Student: How does the starting design sit on its target?

Tutor: It is an 83-residue minibinder against the Brevundimonas chemotaxis protein CheE. All structures and binding effects here are computed, with no experimental measurements.

Student: Here are the sequences.

Target: MAVVTHARRKSRLGTMIDAAGGVSVLRALAAANKNLEALKPPSLAEVARQAELMATIVPPATSTGADEDDALNHLYLACTTIIDAAGPFDLDDVCAVVRGLCDLIDASGAERPFDWRVPQVFSSSLAMMLKLDRQAPARAAVRAHLDELIASKTA

Starting binder: MPSKEELVELLEEYKEELIEKYGEEELEASRKKRKGAPILAEAVAKAESFDEFLIVLKFIREKYPDPVMFFILKALIEYYESQ

Predicted structure:
Amino acid sequence: MAVVTHARRKSRLGTMIDAAGGVSVLRALAAANKNLEALKPPSLAEVARQAELMATIVPPATSTGADEDDALNHLYLACTTIIDAAGPFDLDDVCAVVRGLCDLIDASGAERPFDWRVPQVFSSSLAMMLKLDRQAPARAAVRAHLDELIASKTA
Amino acid sequence: MPSKEELVELLEEYKEELIEKYGEEELEASRKKRKGAPILAEAVAKAESFDEFLIVLKFIREKYPDPVMFFILKALIEYYESQ
């Protein structure tokens, strides 16, 4: 008996999604937007809470390499939590600077020790960005400061 | 509307399709790019019909890259398994 090789299976859900549509599309999307708007206040509160917590994420004064790794993992989790909560809600500037912090953490190691003054700067700067109007020049200036800080540490 | 067990099975299949296409290690390395996935998953979970569920997922697939969809599928599986 010859061995029968099978093509890789396509998911049933993927196929159902491909076929989805019809006269109710606008209603479905309106309902989804309504659900997202209801989620916006608690999500923004979570962004603010994680931004405040960043200032507390430091290794002990007599830290080991394992203590530093634990603090970096905790900081990275705070960053991804912010990105997850802010992502659907037109906070692209917040997500961009927090992603930059993730990049800085990823680049950190023995040859480039992480600068533990950074979390306090990010905490206060993000808190300020969240309070300022989206189009305020001061908010853009805070964003630019954080971009420059990240660039100075990754060069 | 499929049962939660049927939904988990469907979601797992789609997740496995993405893993086949991109590799699980590559998808997981994109976690800083999973912009809004748990919130989007929660919005999908609030769909009142399976037609709505599918249409919302189609819209998300068109708007967001596949690593976001991977994390949405993970979040939905966790949600339905916790029910």

Which parts meet?

Tutor: Binder helix 1 lies along CheE's Ser11 to Ile17. Helices 3 and 4 cover largely hydrophobic target surface, including Val25, Leu29, Leu36 and Leu39, while a basic loop reaches target aspartates. This design is our first baseline.

Student: The first step changes the binder's lysine 33 to tyrosine, lysine 35 to arginine and proline 38 to serine. Is binding worse?

Tutor: Yes, it is predicted to be worse. Loop position 33 has no stable contact either way, but position 35 loses its salt bridge to CheE's Asp92, and position 38 leaves target Asp84. Binder Arg34's salt bridge and Gly36's backbone hydrogen bond also go, suggesting a disturbed loop.

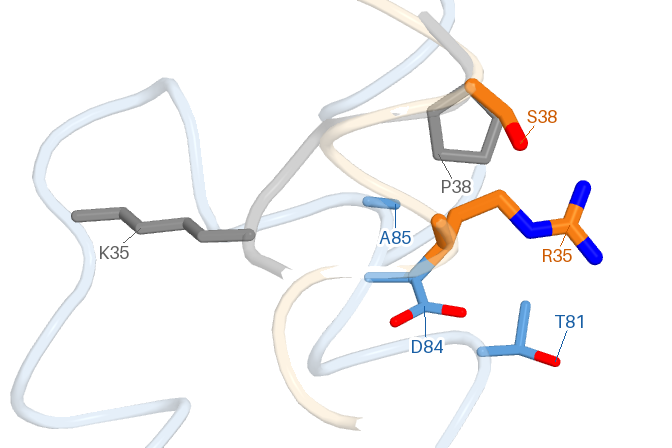
Lysine 35 to arginine and proline 38 to serine near CheE's Asp84, with old side chains gray, new ones orange and target residues blue. Here and below, any dashes link polar atoms that lie close in one sampled model; the text counts only contacts that most of the models share.

Student: Would glutamate 17 to glutamine, alanine 43 to histidine and lysine 58 to isoleucine loosen its grip?

Tutor: Yes, the predicted grip is far looser. Glu17 and Lys58 originally hydrogen-bond to CheE, and Ala43 touches its Leu36. The variant cannot be placed reliably, so its contacts offer no explanation.

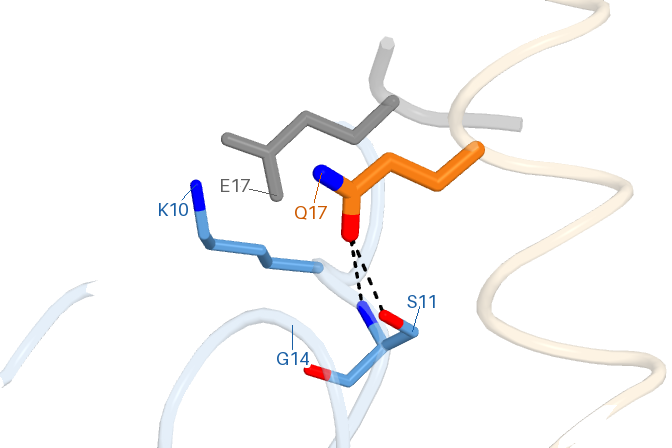
Glutamate 17 to glutamine near CheE's Lys10 and Ser11.

Student: Is binding preserved with tyrosine 64 to phenylalanine?

Tutor: Yes, essentially preserved in the prediction. This loop tyrosine only grazes CheE's Pro88, and phenylalanine makes no lasting contact, so the hydroxyl seems dispensable. The baseline stays.

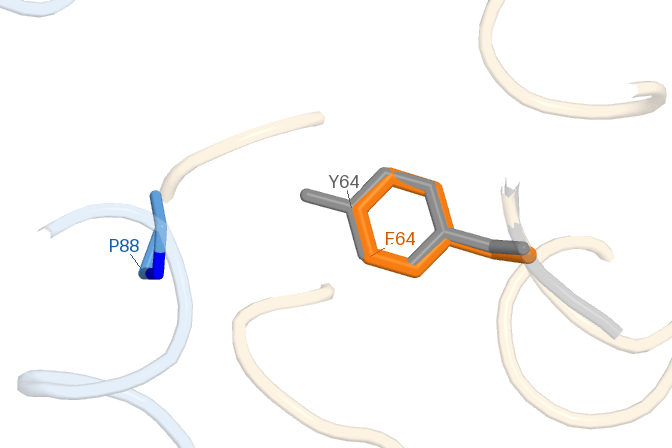
Tyrosine 64 to phenylalanine near CheE's Pro88.

Student: Is binding lost with isoleucine 39 to phenylalanine?

Tutor: Predicted binding declines. Ile39, in helix 3, nestles against CheE's Leu39, Pro88 and Phe89. The ring keeps target Leu39 but trades the others for Ser43 and Ala85, perhaps because it is too bulky for the original niche.

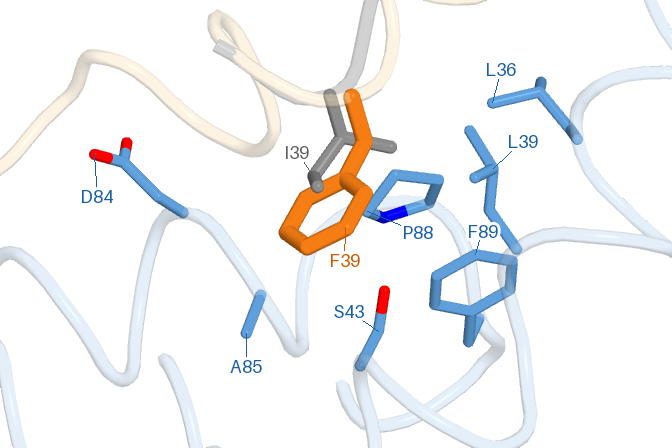
Isoleucine 39 to phenylalanine among CheE's Leu39, Pro88 and Phe89.

Student: Is lysine 21 to glutamate worse than the baseline?

Tutor: No, it is predicted to be better and becomes the baseline. Neither helix 1 residue holds a steady target contact, and binder Glu20 loses touch with CheE's Arg8, so contacts don't explain the gain. Negative charge may suit the target's basic Arg8 to Arg12 stretch.

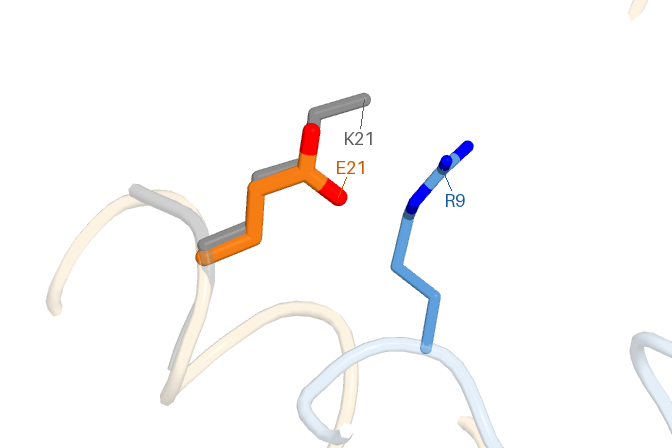
Lysine 21 to glutamate near CheE's Arg9.

Student: Would proline 38 to asparagine, glutamate 42 to histidine and phenylalanine 50 to tryptophan weaken its hold?

Tutor: Yes, the modelled hold weakens. Asn38 adds a backbone hydrogen bond to CheE's Asp84, His42 keeps target Leu39, and Trp50 reaches target Leu13 as well as Met16. However, binder Arg34 loses packing against target Asp84, and Ile55 against target Val25. New contacts need not mean improvement.

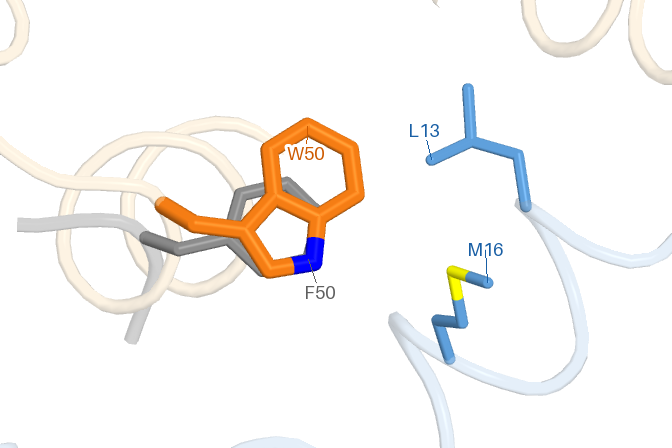
Phenylalanine 50 to tryptophan beside CheE's Leu13 and Met16.

Student: Is binding preserved with lysine 35 to arginine, glutamate 42 to glutamine and isoleucine 55 to glycine?

Tutor: No, predicted binding is reduced. Arg35 exchanges the bridge to CheE's Asp92 for contact with its Ile83, and Gln42 only brushes its Leu39. Glycine gives up most of the packing against target Val25 and Ala28 and may also destabilize helix 4.

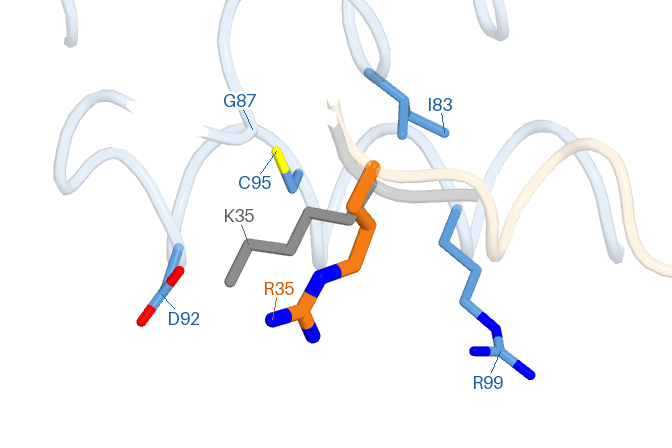
Lysine 35 to arginine near CheE's Ile83 and Asp92.

Student: Is binding lost with lysine 35 to arginine, alanine 37 to valine and phenylalanine 50 to methionine?

Tutor: Yes, it is predicted to decline sharply. Here Arg35 keeps the bridge to CheE's Asp92 but approaches its Arg99, possibly causing repulsion. Position 37 still grazes target Asp84, and position 50 still meets target Met16. Arg35 has always had companions, so it cannot be blamed alone.

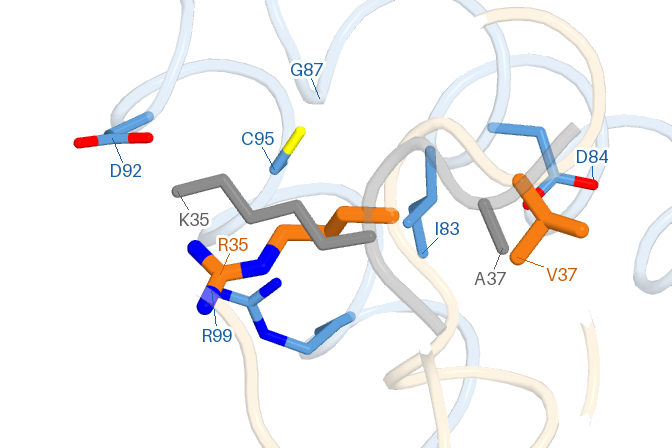
Lysine 35 to arginine and alanine 37 to valine near CheE's Asp84, Asp92 and Arg99.

Student: Is binding worse with glutamate 21 to aspartate, alanine 43 to lysine and glutamate 52 to threonine?

Tutor: Yes, far worse in the prediction. In the baseline, Ala43 touches CheE's Leu36, Glu52 touches its Ala28, and Glu21 has no steady partner. No trustworthy arrangement emerges for the variant, leaving the cause open.

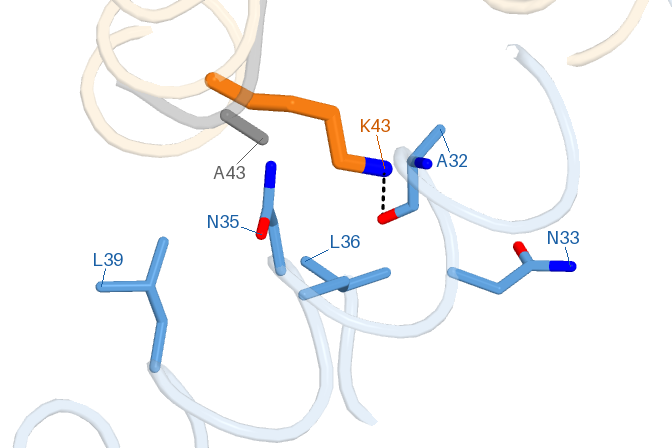
Alanine 43 to lysine near CheE's Ala32 and Leu36.

Student: Would leucine 10 to tryptophan, glycine 36 to arginine and lysine 46 to glutamine cost it grip?

Tutor: Yes, the computed grip loosens greatly. Trp10 adds CheE's Met16 to its Arg12 contact, but Gln46 nearly leaves target Asn35, and Arg36 swaps the backbone hydrogen bond with target Ile83 for contact with Leu77. The binder shifts, and its Lys32 loses the bridge to target Asp103. The loop may need glycine's flexibility.

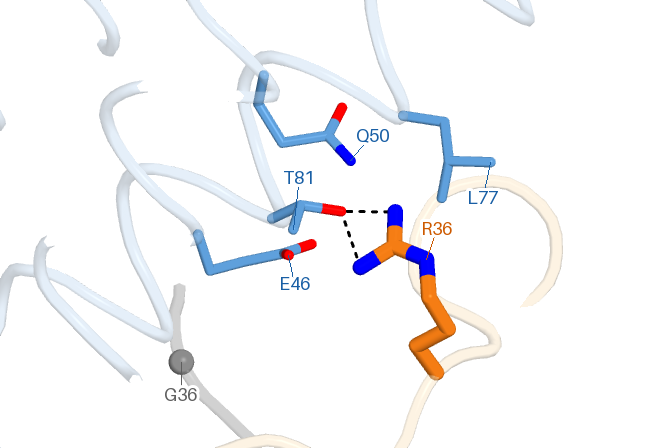
Glycine 36 to arginine near CheE's Leu77 and Thr81.

Student: Does binding survive arginine 31 to tyrosine?

Tutor: It is predicted to be greatly reduced. Arg31 rests against CheE's Tyr76, which tyrosine scarcely reaches. Binder Lys32 also leaves target Cys102, and Gly36 loses its hydrogen bond. This lone replacement suggests that the long, flexible arginine helps seat the whole loop.

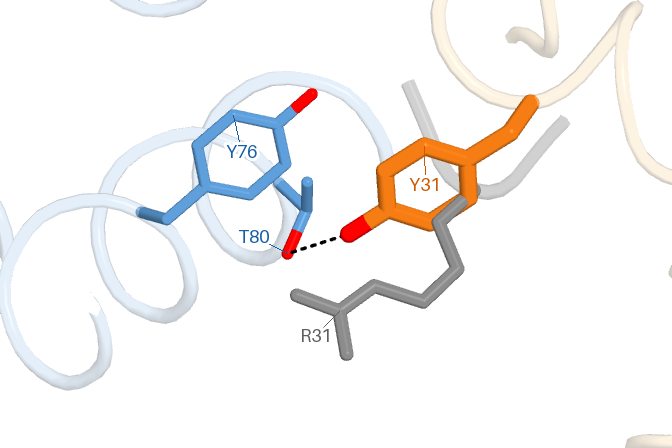
Arginine 31 to tyrosine beside CheE's Tyr76 and Thr80.

Student: Is binding lost with leucine 10 to methionine, isoleucine 39 to phenylalanine and isoleucine 55 to lysine?

Tutor: Yes, predicted binding falls steeply. The original residues touch CheE's Arg12, its Pro88 niche and its Val25, respectively, but the variant's placement is too uncertain to read. Phe39 was unfavorable alone, and Lys55 might put charge against hydrophobic surface.

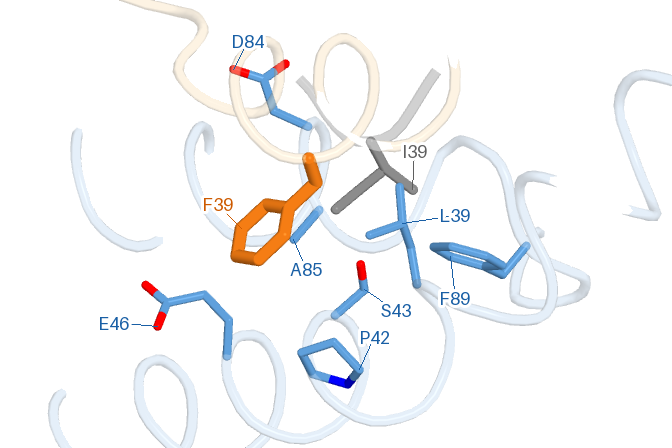
Isoleucine 39 to phenylalanine near CheE's Leu39 and Phe89.

Student: Is binding worse with isoleucine 39 to valine, alanine 43 to glutamine and phenylalanine 59 to arginine?

Tutor: No, it is predicted to be far better, and all three enter the baseline. Val39 keeps isoleucine's partners with less bulk. Gln43 retains CheE's Leu36 and adds packing and a hydrogen bond to the backbone of its Ala32. Arg59 still lies against target Leu29, which binder Ile55 now reaches too. The hydrogen bond plausibly helps, but no replacement is isolated.

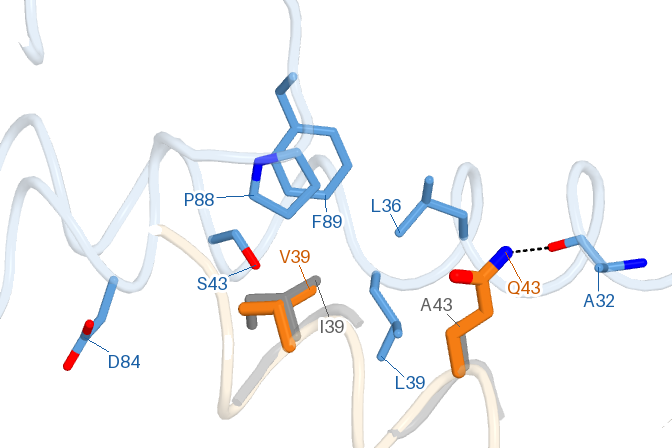
Isoleucine 39 to valine and alanine 43 to glutamine near CheE's Ala32, Leu36 and Pro88.

Student: Would glutamate 13 to aspartate, tyrosine 14 to phenylalanine and lysine 32 to alanine loosen its grip?

Tutor: Yes, the predicted grip loosens. The shorter Asp13 loses the salt bridge to CheE's Arg12, and Ala32 gives up those to its Asp103 and Asp106. Phe14 keeps target Leu13 and Ile17. Binder Arg31 picks up target Asp106, apparently without compensating enough.

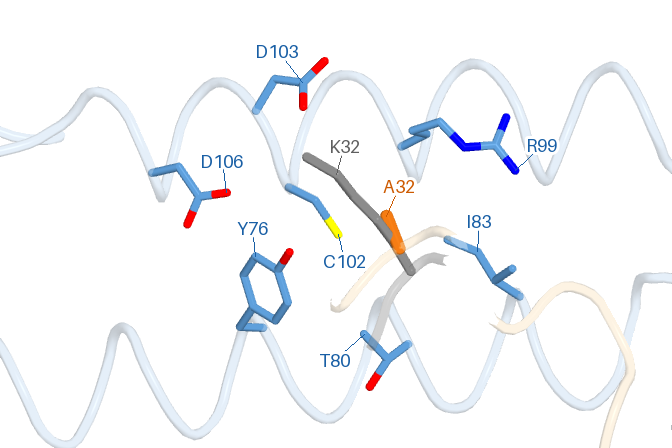
Lysine 32 to alanine near CheE's Arg99, Asp103 and Asp106.

Student: Is binding preserved with glutamate 52 to isoleucine, lysine 58 to phenylalanine and arginine 61 to isoleucine?

Tutor: No, computed binding drops greatly. These helix 4 positions still touch CheE's Ala28 or Ile17. But Phe58 cannot make lysine's hydrogen bonds to the backbone of target Asp18 and Ala20, and Ile61 loses the bridge to that aspartate. This edge seems to need polar tips.

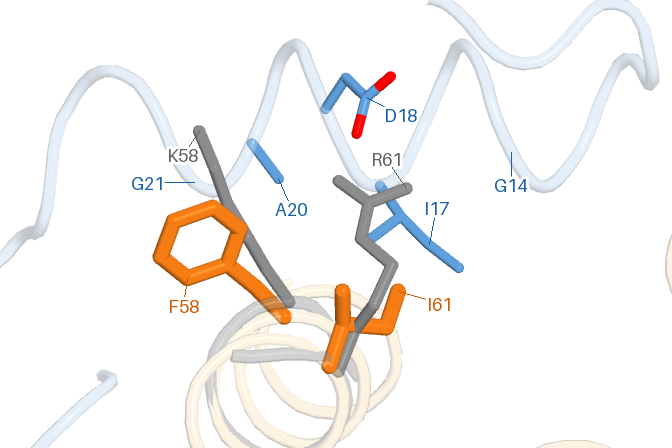
Lysine 58 to phenylalanine and arginine 61 to isoleucine near CheE's Ile17, Asp18 and Ala20.

Student: Is binding lost with serine 30 to leucine, proline 38 to phenylalanine and leucine 40 to glutamine?

Tutor: Yes, the predicted decline is large. Position 30 remains without a stable partner, 38 still meets CheE's Asp84, and 40 its Pro88. Binder Lys35 leaves target Gly87, but so small a change hardly explains the result.

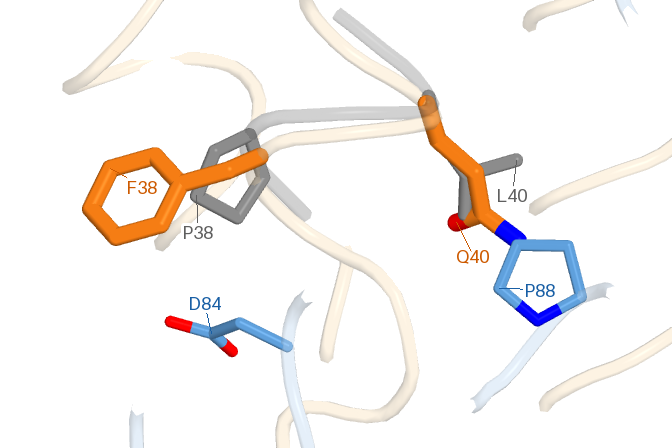
Proline 38 to phenylalanine and leucine 40 to glutamine beside CheE's Asp84 and Pro88.

Student: Which design is best overall?

Tutor: The one carrying Glu21, Val39, Gln43 and Arg59, predicted to bind far better than the start. In its confidently modelled interface, Glu21 does form a salt bridge with CheE's Arg8.

Final binder: MPSKEELVELLEEYKEELIEEYGEEELEASRKKRKGAPVLAEQVAKAESFDEFLIVLKRIREKYPDPVMFFILKALIEYYESQ

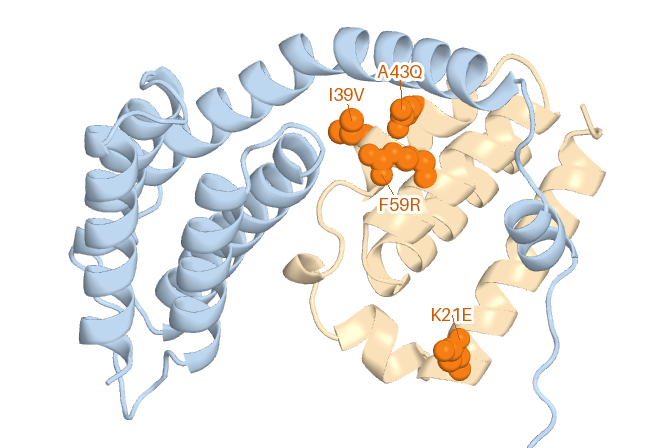
The final complex, with CheE pale blue, the binder pale orange and changed side chains as orange spheres.

Student: What does this target want from a binder?

Tutor: The predictions favor glutamates at binder positions 13, 17 and 21, facing CheE's basic stretch, and a loop keeping Arg31, Lys32, Arg34, Lys35 and Gly36 along its aspartate-rich face. They favor branched hydrophobic residues at 39 and 55, Gln43 together with Val39 and Arg59, and long basic side chains at 58 and 61 near target Asp18.

They disfavor aromatic rings at 31 and 39, the clearest warnings because each stands alone. Combined replacements also caution against removing salt bridges, enlarging Gly36 or making helix 4's polar edge hydrophobic.